Our target is an antibiotic biosynthesis monooxygenase from Tessaracoccus, or possibly one domain of it.

Target sequence: MITFIRFRNGDELLTELEAVAEYWRTKPGNISVELVRSVDEPSLMALIGRWENIGSYRRALGGQEGKLLLTPVLLHAVDEPTAYLPLGEAEAPLTF

Starting antibody Fv, numbered sequentially along each chain (H: marks heavy, L: light, and unprefixed residues are the target's): VH: EVKLHQSGAELVNPGASVKISCKAPGYTFTDNFIEWVKQRPGHGLEWIGEIDMEDGETNYNEKFKDKATFTADTSSNTAYMQLSSLTSDDSAVYYCAKDLFVYWGQGTTVTVSS VL: DIELTQSPSSMYASLGERVTITCKASQDVGNNVNWFQQKPGKSPKTLIYHAKFLFDGVPSRFSGSGSGQDYSLIISSLEFEDMGIYYCLQHSPTSATFGGGTKLELK

The two are predicted to dock like this:
Amino acid sequence: MITFIRFRNGDELLTELEAVAEYWRTKPGNISVELVRSVDEPSLMALIGRWENIGSYRRALGGQEGKLLLTPVLLHAVDEPTAYLPLGEAEAPLTF
Amino acid sequence: EVKLHQSGAELVNPGASVKISCKAPGYTFTDNFIEWVKQRPGHGLEWIGEIDMEDGETNYNEKFKDKATFTADTSSNTAYMQLSSLTSDDSAVYYCAKDLFVYWGQGTTVTVSS
Amino acid sequence: DIELTQSPSSMYASLGERVTITCKASQDVGNNVNWFQQKPGKSPKTLIYHAKFLFDGVPSRFSGSGSGQDYSLIISSLEFEDMGIYYCLQHSPTSATFGGGTKLELK
Repeated sequence: MITFIRFRNGDELLTELEAVAEYWRTKPGNISVELVRSVDEPSLMALIGRWENIGSYRRALGGQEGKLLLTPVLLHAVDEPTAYLPLGEAEAPLTF
Repeated sequence: EVKLHQSGAELVNPGASVKISCKAPGYTFTDNFIEWVKQRPGHGLEWIGEIDMEDGETNYNEKFKDKATFTADTSSNTAYMQLSSLTSDDSAVYYCAKDLFVYWGQGTTVTVSS
Repeated sequence: DIELTQSPSSMYASLGERVTITCKASQDVGNNVNWFQQKPGKSPKTLIYHAKFLFDGVPSRFSGSGSGQDYSLIISSLEFEDMGIYYCLQHSPTSATFGGGTKLELK
């Protein structure tokens, strides 16, 4: 499971974004978290996370410590879908 | 936009119980908590407690631990607060809030008849 | 428990005036402070979160400042629509506390 969370003017939040990345790397079921920058728009940054499953990501949003660390930072995220399943891992059939 | 929708107003008898619902949107990208807040006329805002929607874990303000009970239905993304043994002091507007009180429900007025 | 002392409890101010409302915590709260405006019959409306961040859609005349135990909400030039009750809140890992409120009225 992949998370992709974008931040406009993310260079103004660099310390905070690094702290979120480190925090998530400690959470059970986290595979990786990368803080990246757009080549075309250098102030546009993103957190790219890989998780064992949706439950691992949801639990990483919980806990009292996470609440105080995560919410003030993630409120700056672009308002868009952030959680994705790789196409080879879909559980529901893709029927049209 | 995060929108919290609460159940409607309640008129109840003393000694009864009431259950208030708070439906959150399907995605919460910040944290899993729903906060509950009481407001009586002239008494400002009081934190009642919170529930983690993912695992059902609760924290109560000590003043309300024998008054309020939180539950959650994660499949419908709905939190509930039950108020028991109602008295006139429980007549208030009750709010749910999310994302460290950044988003608020519309409020639920509870009136305990005398 | 963390106590949160909000000052003043009420005030009168003129249009165009700079208004400052303060919130003092009994201990360091690490910028975990929000500010709200409430109109009669309405839900609280978030102005500032994490001490200094302006919530989306809030006019730029509102700002927040402070650190440690001392926090302020500032209205740089008061407008008629700014009348209402203002609250600060601190949040900690297992609790939250609201200030007593500040009623802001037109002079």

Every structure and binding change here came from computation, and none was measured.

## Mutant 1

We began with L:Asn32→Arg and L:Phe53→Met. In the starting design, our first parent, the CDR-L1 asparagine grazed Leu68 and the CDR-L2 phenylalanine lay against His76.

The mutant was predicted to bind more weakly, so the parent stayed. It could not be placed reliably on the target, which left the cause open.

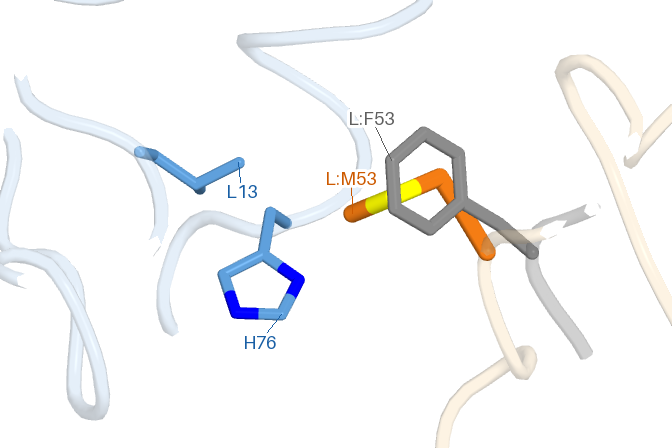
L:Phe53→Met near Leu13 and His76, with the old side chain gray, the new one orange and the target's residues blue. Throughout, dashed lines are the polar contacts of just the one model drawn; only those that persist from model to model count as bonds in the text.

## Mutant 2

Next came H:Asn32→Gln and H:Glu50→Trp. The CDR-H1 asparagine hydrogen-bonded to the Arg58 backbone and touched Leu61 and Gly62. The CDR-H2 glutamate had a hydrogen bond to Gln64 and a salt bridge to Lys67.

This pair, too, was predicted to bind more weakly, with no dependable pose. Tryptophan cannot form that salt bridge, a plausible cost, though either swap could have been responsible.

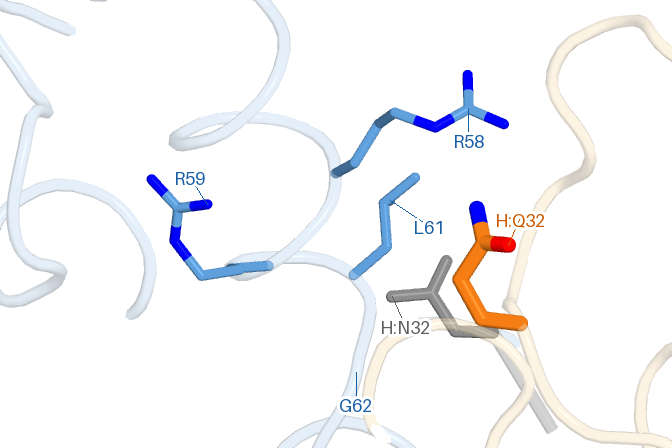
H:Asn32→Gln beside Arg58, Arg59, Leu61 and Gly62.

## Mutant 3

H:Phe33→Glu replaced a CDR-H1 ring that rested on Gly63, Gln64 and Lys67.

Predicted binding was much weaker, and the pose was uncertain. You might expect glutamate to welcome a nearby lysine, but H:Glu35 and H:Glu50 already paired with Lys67. The site probably needed a broad, flat surface more than another charge.

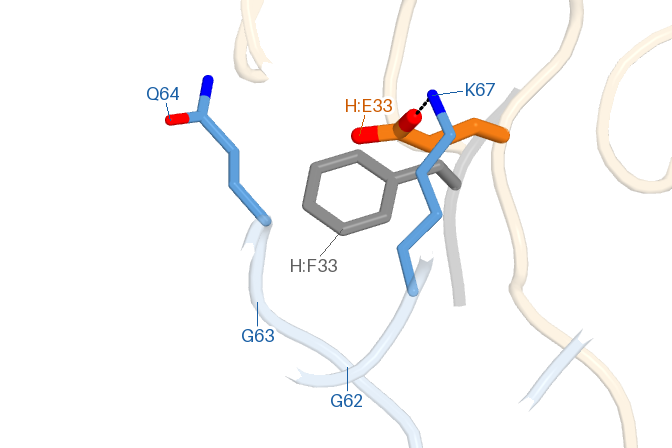
H:Phe33→Glu beside Gly62, Gly63, Gln64 and Lys67.

## Mutant 4

Staying in CDR-H1, take H:Thr28→Ile with H:Asp31→Phe. The threonine brushed Leu61, while the aspartate touched Lys67 and hydrogen-bonded to Thr71.

The mutant was predicted to bind about as tightly as the parent and was set aside. Isoleucine reached Asp79, phenylalanine met Thr71 and Leu74, and L:Lys52 gained a salt bridge to Glu16. Those gains may have been offset by the lost hydrogen bonds to Thr71 and, from H:Glu50, to Gln64.

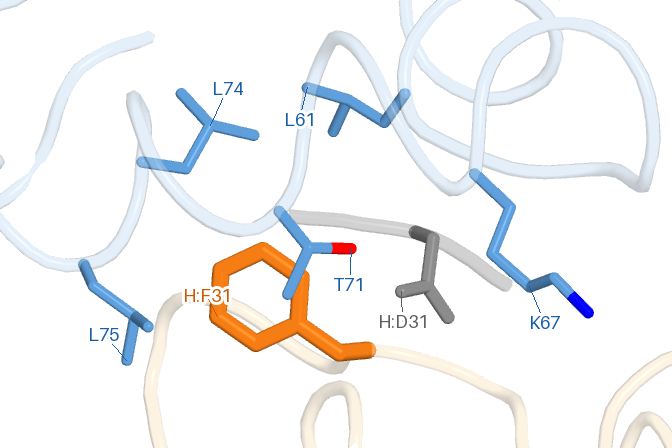
H:Asp31→Phe among Leu61, Lys67, Thr71, Leu74 and Leu75.

## Mutant 5

The same loop took H:Thr30→Gly and H:Phe33→Tyr. The threonine sat against Thr71, Leu74 and Leu75, and the ring against Gly63, Gln64 and Lys67.

This one was predicted to bind more tightly and became the parent. Tyrosine held on to Gly63 and Lys67, glycine only skimmed Leu61 and Leu74, and neighbouring H:Phe29 now reached Leu74. Perhaps glycine let the loop settle differently while tyrosine preserved the aromatic face, but the two effects could not be separated.

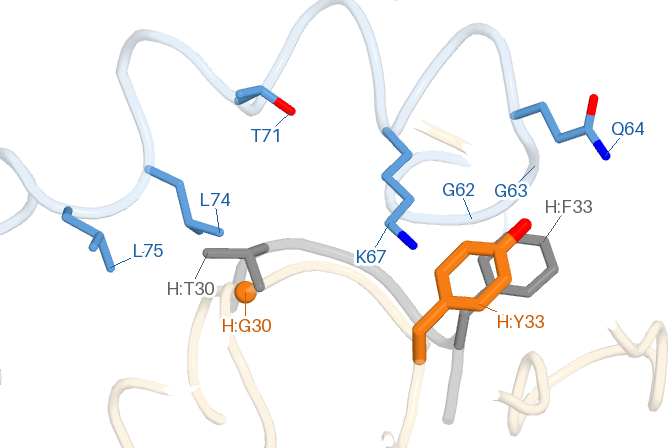
H:Phe33→Tyr and H:Thr30→Gly with Gly63, Gln64, Lys67, Thr71, Leu74 and Leu75.

## Mutant 6

Now consider H:Tyr33→Asn and L:Tyr49→Ile. The first tyrosine covered Gly63 and Lys67; the second, a framework residue, leaned on Leu75 and His76.

Together they were predicted to bind more weakly. Isoleucine kept both contacts and asparagine hydrogen-bonded to Lys67, but H:Glu50 lost its salt bridge and H:Asn32 left Leu61 and Gly62. The missing ring at H:33 may have unsettled its neighbours.

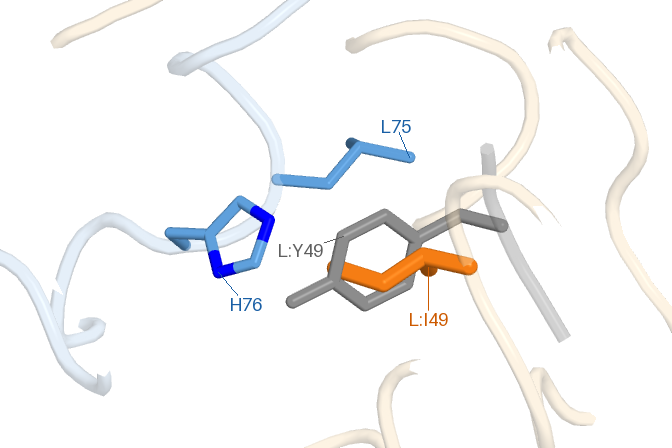
L:Tyr49→Ile next to Leu75 and His76.

## Mutant 7

Two rings grew in H:Phe29→Tyr and L:Tyr49→Trp. The phenylalanine nestled among Ile5, Leu74, Ala77 and Thr82, and the tyrosine lay on Leu75 and His76.

The prediction was for much weaker binding, without a trustworthy pose. A hydroxyl in mostly nonpolar surroundings could have been costly, as could tryptophan's bulk.

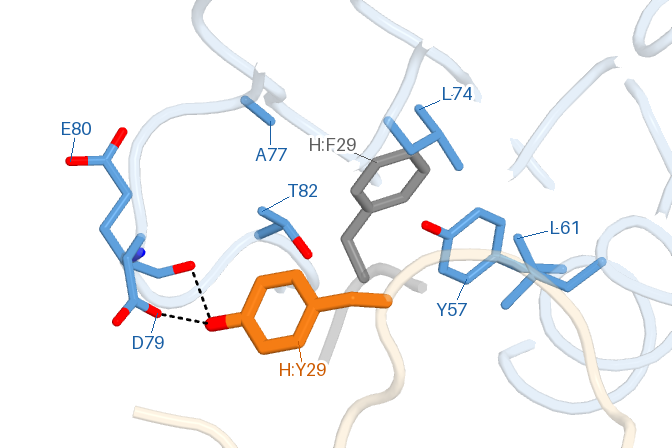
H:Phe29→Tyr with Tyr57, Leu61, Leu74, Ala77, Asp79 and Thr82.

## Mutant 8

Both third CDRs changed with H:Asp99→Ala and L:His91→Tyr. In this parent, the aspartate scarcely reached Leu75 and the histidine had no consistent target contact.

The mutant was predicted to bind more tightly, and both swaps were carried forward. The pose shifted: tyrosine met Leu68, while alanine brushed Thr71 and Leu75. H:Tyr33 gained Gln64 and L:Lys52 paired with Glu16, although H:Asn32 let go of Arg58, Leu61 and Gly62. Covering one leucine and removing a charge beside another could each have helped.

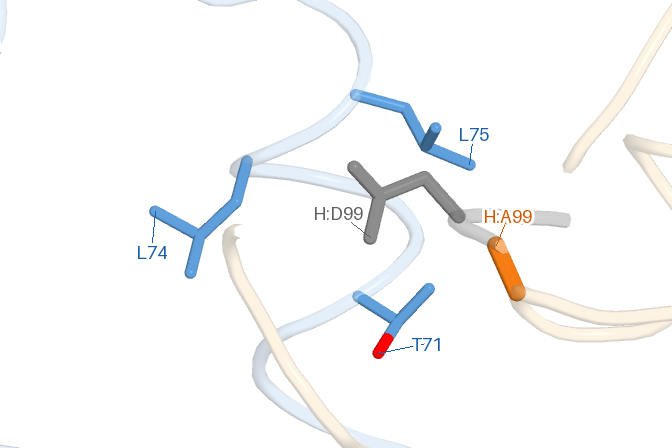
H:Asp99→Ala near Thr71, Leu74 and Leu75.

## Mutant 9

On the light chain came L:Phe53→Ser and L:Ala96→Ser. The phenylalanine by now rested on Leu13, and the CDR-L3 alanine had no lasting contact with the target.

Again the design was predicted to bind more tightly, giving us a new parent. L:Ser53 just reached His76, and L:Ser96 made no regular contact. Farther away, H:Asn32 recovered Arg58 and Leu61, H:Asp31 gained a backbone hydrogen bond to Thr71, and H:Phe29 withdrew from Ile5, Leu74 and Thr82. The serines' own contacts did not explain the gain; the antibody may have seated differently.

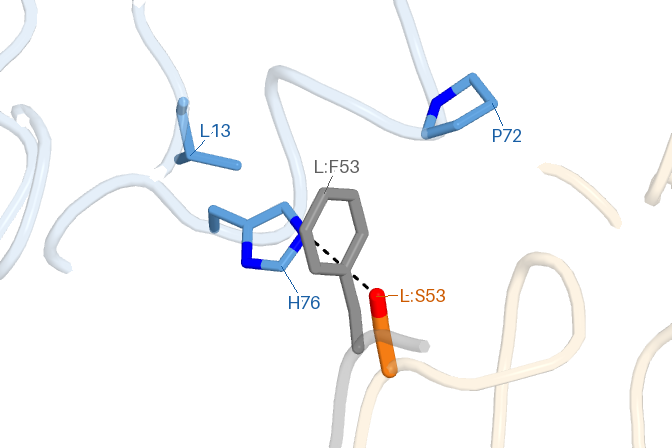
L:Phe53→Ser near Leu13, Pro72 and His76.

## Mutant 10

That left H:Phe29 only grazing Leu74, and the next swap was H:Phe29→Ile.

On its own, it was predicted to make the antibody bind more tightly, and this mutant took over as parent. Isoleucine settled against Leu74. A compact nonpolar side chain probably fitted here more easily than a ring.

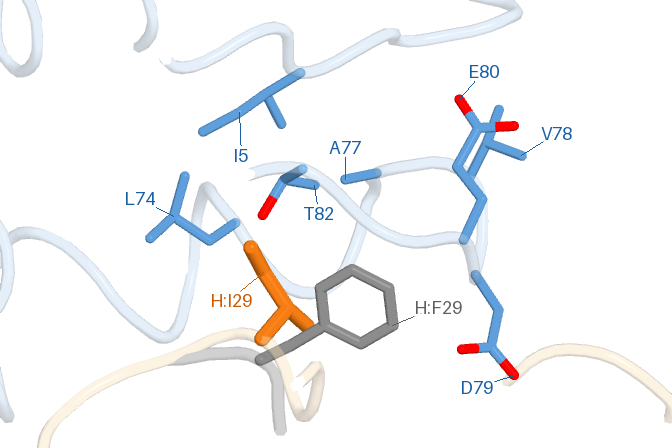
H:Phe29→Ile with Ile5, Leu74, Ala77, Val78 and Thr82.

## Mutant 11

H:Asp31→Glu and H:Ala99→Val each added a little bulk. The aspartate touched Lys67 and hydrogen-bonded to Thr71, including through the backbone. The alanine lightly touched Thr71 and Leu75.

This mutant was predicted to bind far more weakly. Glutamate kept those bonds and valine pressed on Leu75, but H:Asn32 lost its hydrogen bonds to Arg58 and Leu61, and H:Glu1 lost its bond to Asp79. Small additions may have displaced neighbours, though the contacts did not show which swap mattered.

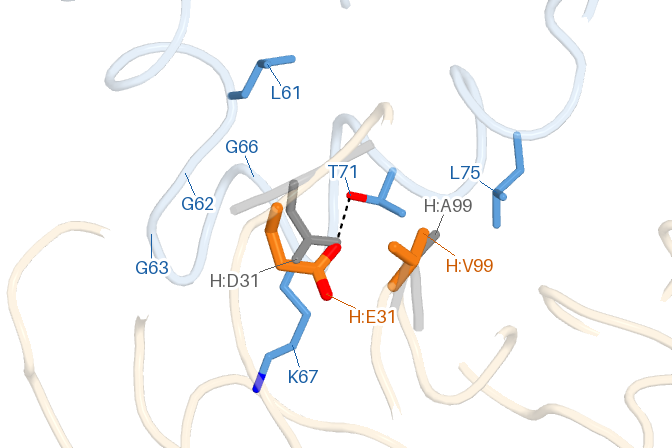
H:Asp31→Glu and H:Ala99→Val with Leu61, Gly62, Lys67, Thr71 and Leu75.

## Mutant 12

In CDR-L3, L:Thr94→Asn changed a residue in glancing contact with Gln64.

Predicted binding hardly moved, so the parent remained. Asparagine lay against Gln64 and made a backbone hydrogen bond to it, while L:Pro93 lost its packing there. One contact seemed to have been traded for another.

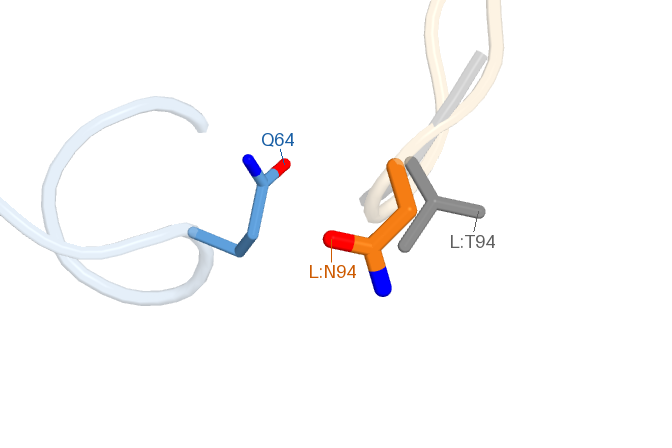
L:Thr94→Asn next to Gln64.

## Mutant 13

L:Thr94→Asn returned alongside H:Ile29→Pro. The parent's threonine brushed Gln64, and its isoleucine sat on Leu74.

The pair was predicted to bind much as the parent did and was not kept. Asparagine engaged Gln64 as before, proline merely skimmed Leu74 and Leu75, and H:Asn32 lost its backbone bond to Leu61. This suggested that compactness at H:29 mattered more than close contact with Leu74.

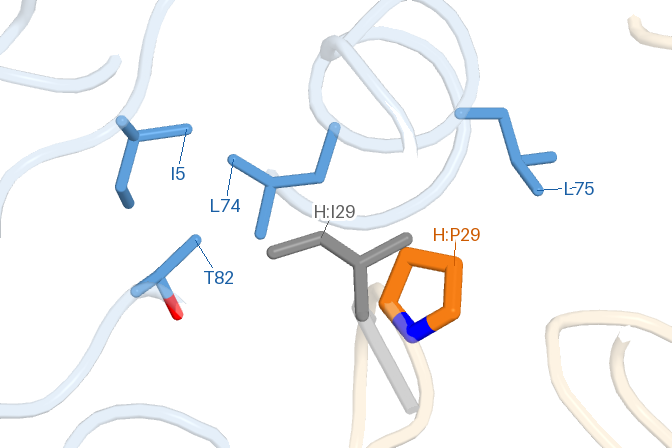
H:Ile29→Pro near Ile5, Leu74, Leu75 and Thr82.

## Mutant 14

Here we had H:Tyr33→Arg and H:Glu50→Gln. The tyrosine spanned Gly63, Gln64 and Lys67. Both old residues hydrogen-bonded to Gln64, and the glutamate formed a salt bridge with Lys67.

Binding was predicted to be much weaker. Arginine touched only Lys67, glutamine made no stable contact, and hydrogen bonds to Arg58, Leu61 and Asp79 disappeared. Losing the ring and the acid, while putting a positive charge beside lysine, probably undermined the whole patch.

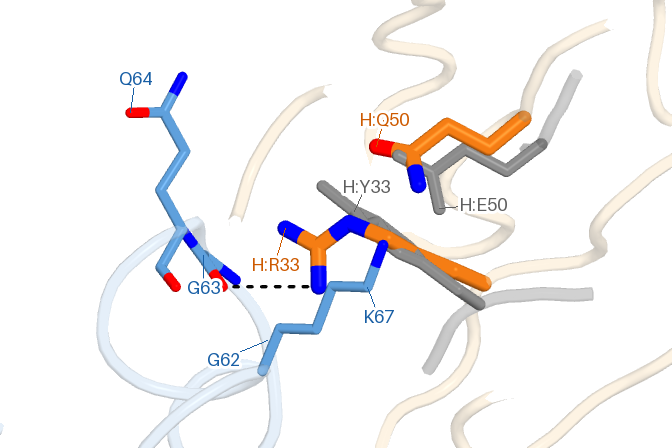
H:Tyr33→Arg and H:Glu50→Gln beside Gly62, Gly63, Gln64 and Lys67.

## Mutant 15

Next were H:Ala99→Leu and L:Pro93→Ala. The alanine grazed Thr71 and Leu75. The proline lay on Gln64 and Leu68, with a backbone hydrogen bond to Gln64.

No real change in binding was predicted, and the parent stood. Leucine filled in against Thr71 and Leu75, and H:Tyr27 hydrogen-bonded to Thr82. However, L:Ala93 barely reached Gln64, and H:Asn32 lost Arg58 and Leu61. Gains and losses may have cancelled, but H:99 could evidently hold a larger residue.

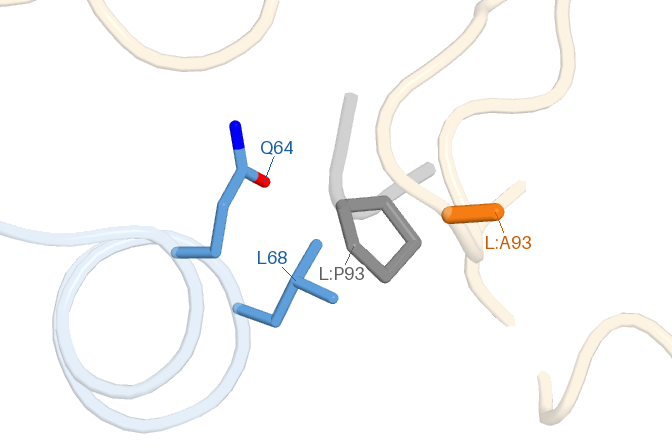
L:Pro93→Ala near Gln64 and Leu68.

## Mutant 16

L:Tyr49→Glu replaced the framework ring that covered Leu75 and His76 and hydrogen-bonded to the histidine.

The resulting antibody was predicted to bind more weakly. Glutamate kept the hydrogen bond and touched Leu75, but no longer lay against His76. The ring's surface probably counted, and a charge beside leucine may have added a penalty.

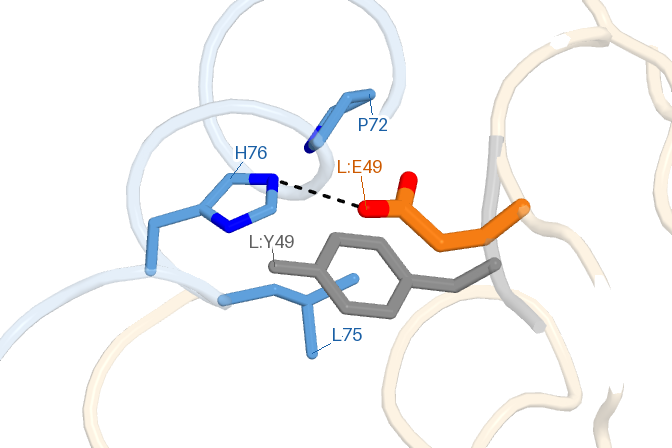
L:Tyr49→Glu near Pro72, Leu75 and His76.

## Mutant 17

With H:Asn32→Ile, the old residue touched Leu61 and hydrogen-bonded to the backbones of Arg58 and Leu61.

Predicted binding stayed level, so the swap was not adopted. Isoleucine rested on both residues and retained the backbone-to-backbone bond with Leu61. H:Glu54 gained a salt bridge to Arg58, and H:Tyr33 moved its hydrogen bond from Gln64 to the Gly63 backbone. The asparagine's bond to Arg58 therefore looked replaceable.

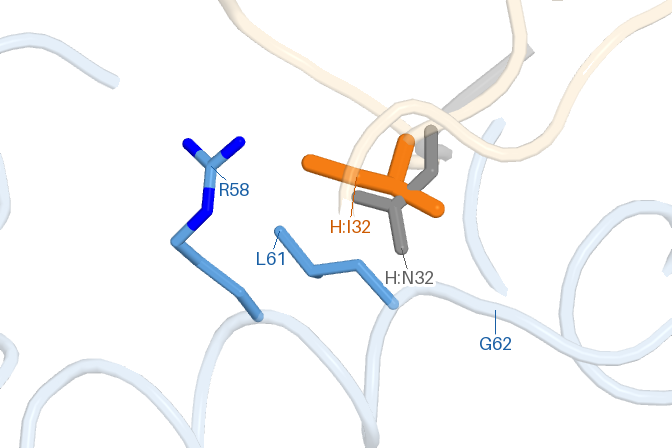
H:Asn32→Ile beside Arg58, Leu61 and Gly62.

## Mutant 18

H:Glu54→Val removed a CDR-H2 acid that lay against Arg58 and Arg59.

The mutant was predicted to bind about equally well, leaving the parent in place. Valine touched only Arg58. The parent's glutamate had no salt bridge to either arginine, which may be why its charge was dispensable.

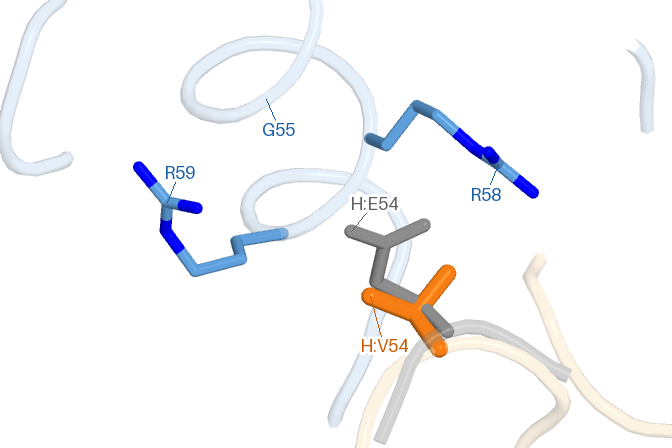
H:Glu54→Val near Gly55, Arg58 and Arg59.

## What the predictions favored

The best design was mutant 10, predicted to bind far more tightly than the start, with a confidently modelled interface. It carried H:Phe29→Ile, H:Thr30→Gly, H:Phe33→Tyr, H:Asp99→Ala, L:Phe53→Ser, L:His91→Tyr and L:Ala96→Ser.

Its sequence: VH: EVKLHQSGAELVNPGASVKISCKAPGYTIGDNYIEWVKQRPGHGLEWIGEIDMEDGETNYNEKFKDKATFTADTSSNTAYMQLSSLTSDDSAVYYCAKALFVYWGQGTTVTVSS VL: DIELTQSPSSMYASLGERVTITCKASQDVGNNVNWFQQKPGKSPKTLIYHAKSLFDGVPSRFSGSGSGQDYSLIISSLEFEDMGIYYCLQYSPTSSTFGGGTKLELK

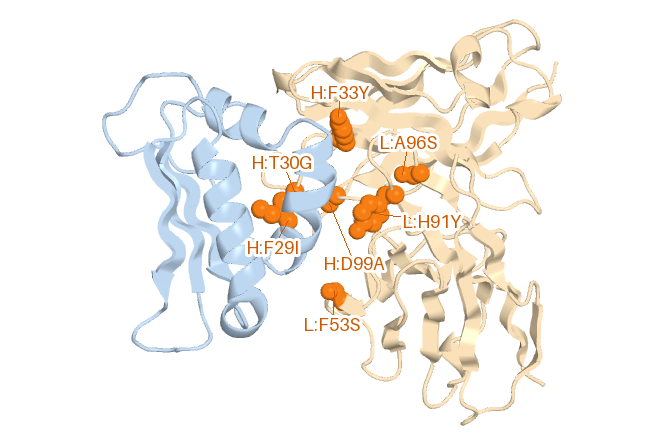
The final complex, with the target pale blue, the antibody pale orange and side chains that differ from the start as orange spheres.

So what did this target want? Around Gly63, Gln64 and Lys67, the predictions favored an aromatic ring at H:33 and an acid at H:50, although H:50 was never changed alone. At Leu75 and His76, they favored tyrosine at L:49, offering both a ring and a hydrogen bond.

The helical surface between these sites suited mostly nonpolar partners: L:Tyr91 and L:Pro93 on Leu68, H:Leu100 on Lys67, Thr71 and Pro72, and H:Val102 and H:Tyr103 on Leu75. Those last three were never varied. Beside Leu74, a compact residue at H:29 was preferred. H:Asp31 and H:Asn32 supplied hydrogen bonds to Thr71, Arg58 and Leu61, though H:32, like H:54, tolerated a nonpolar replacement.

The predictions argued against replacing the rings at H:33 and L:49 with charged residues, giving up the acid facing Lys67, or combining glutamate at H:31 with valine at H:99. They also cautioned against trusting a new contact by itself, since it often came at the expense of one nearby.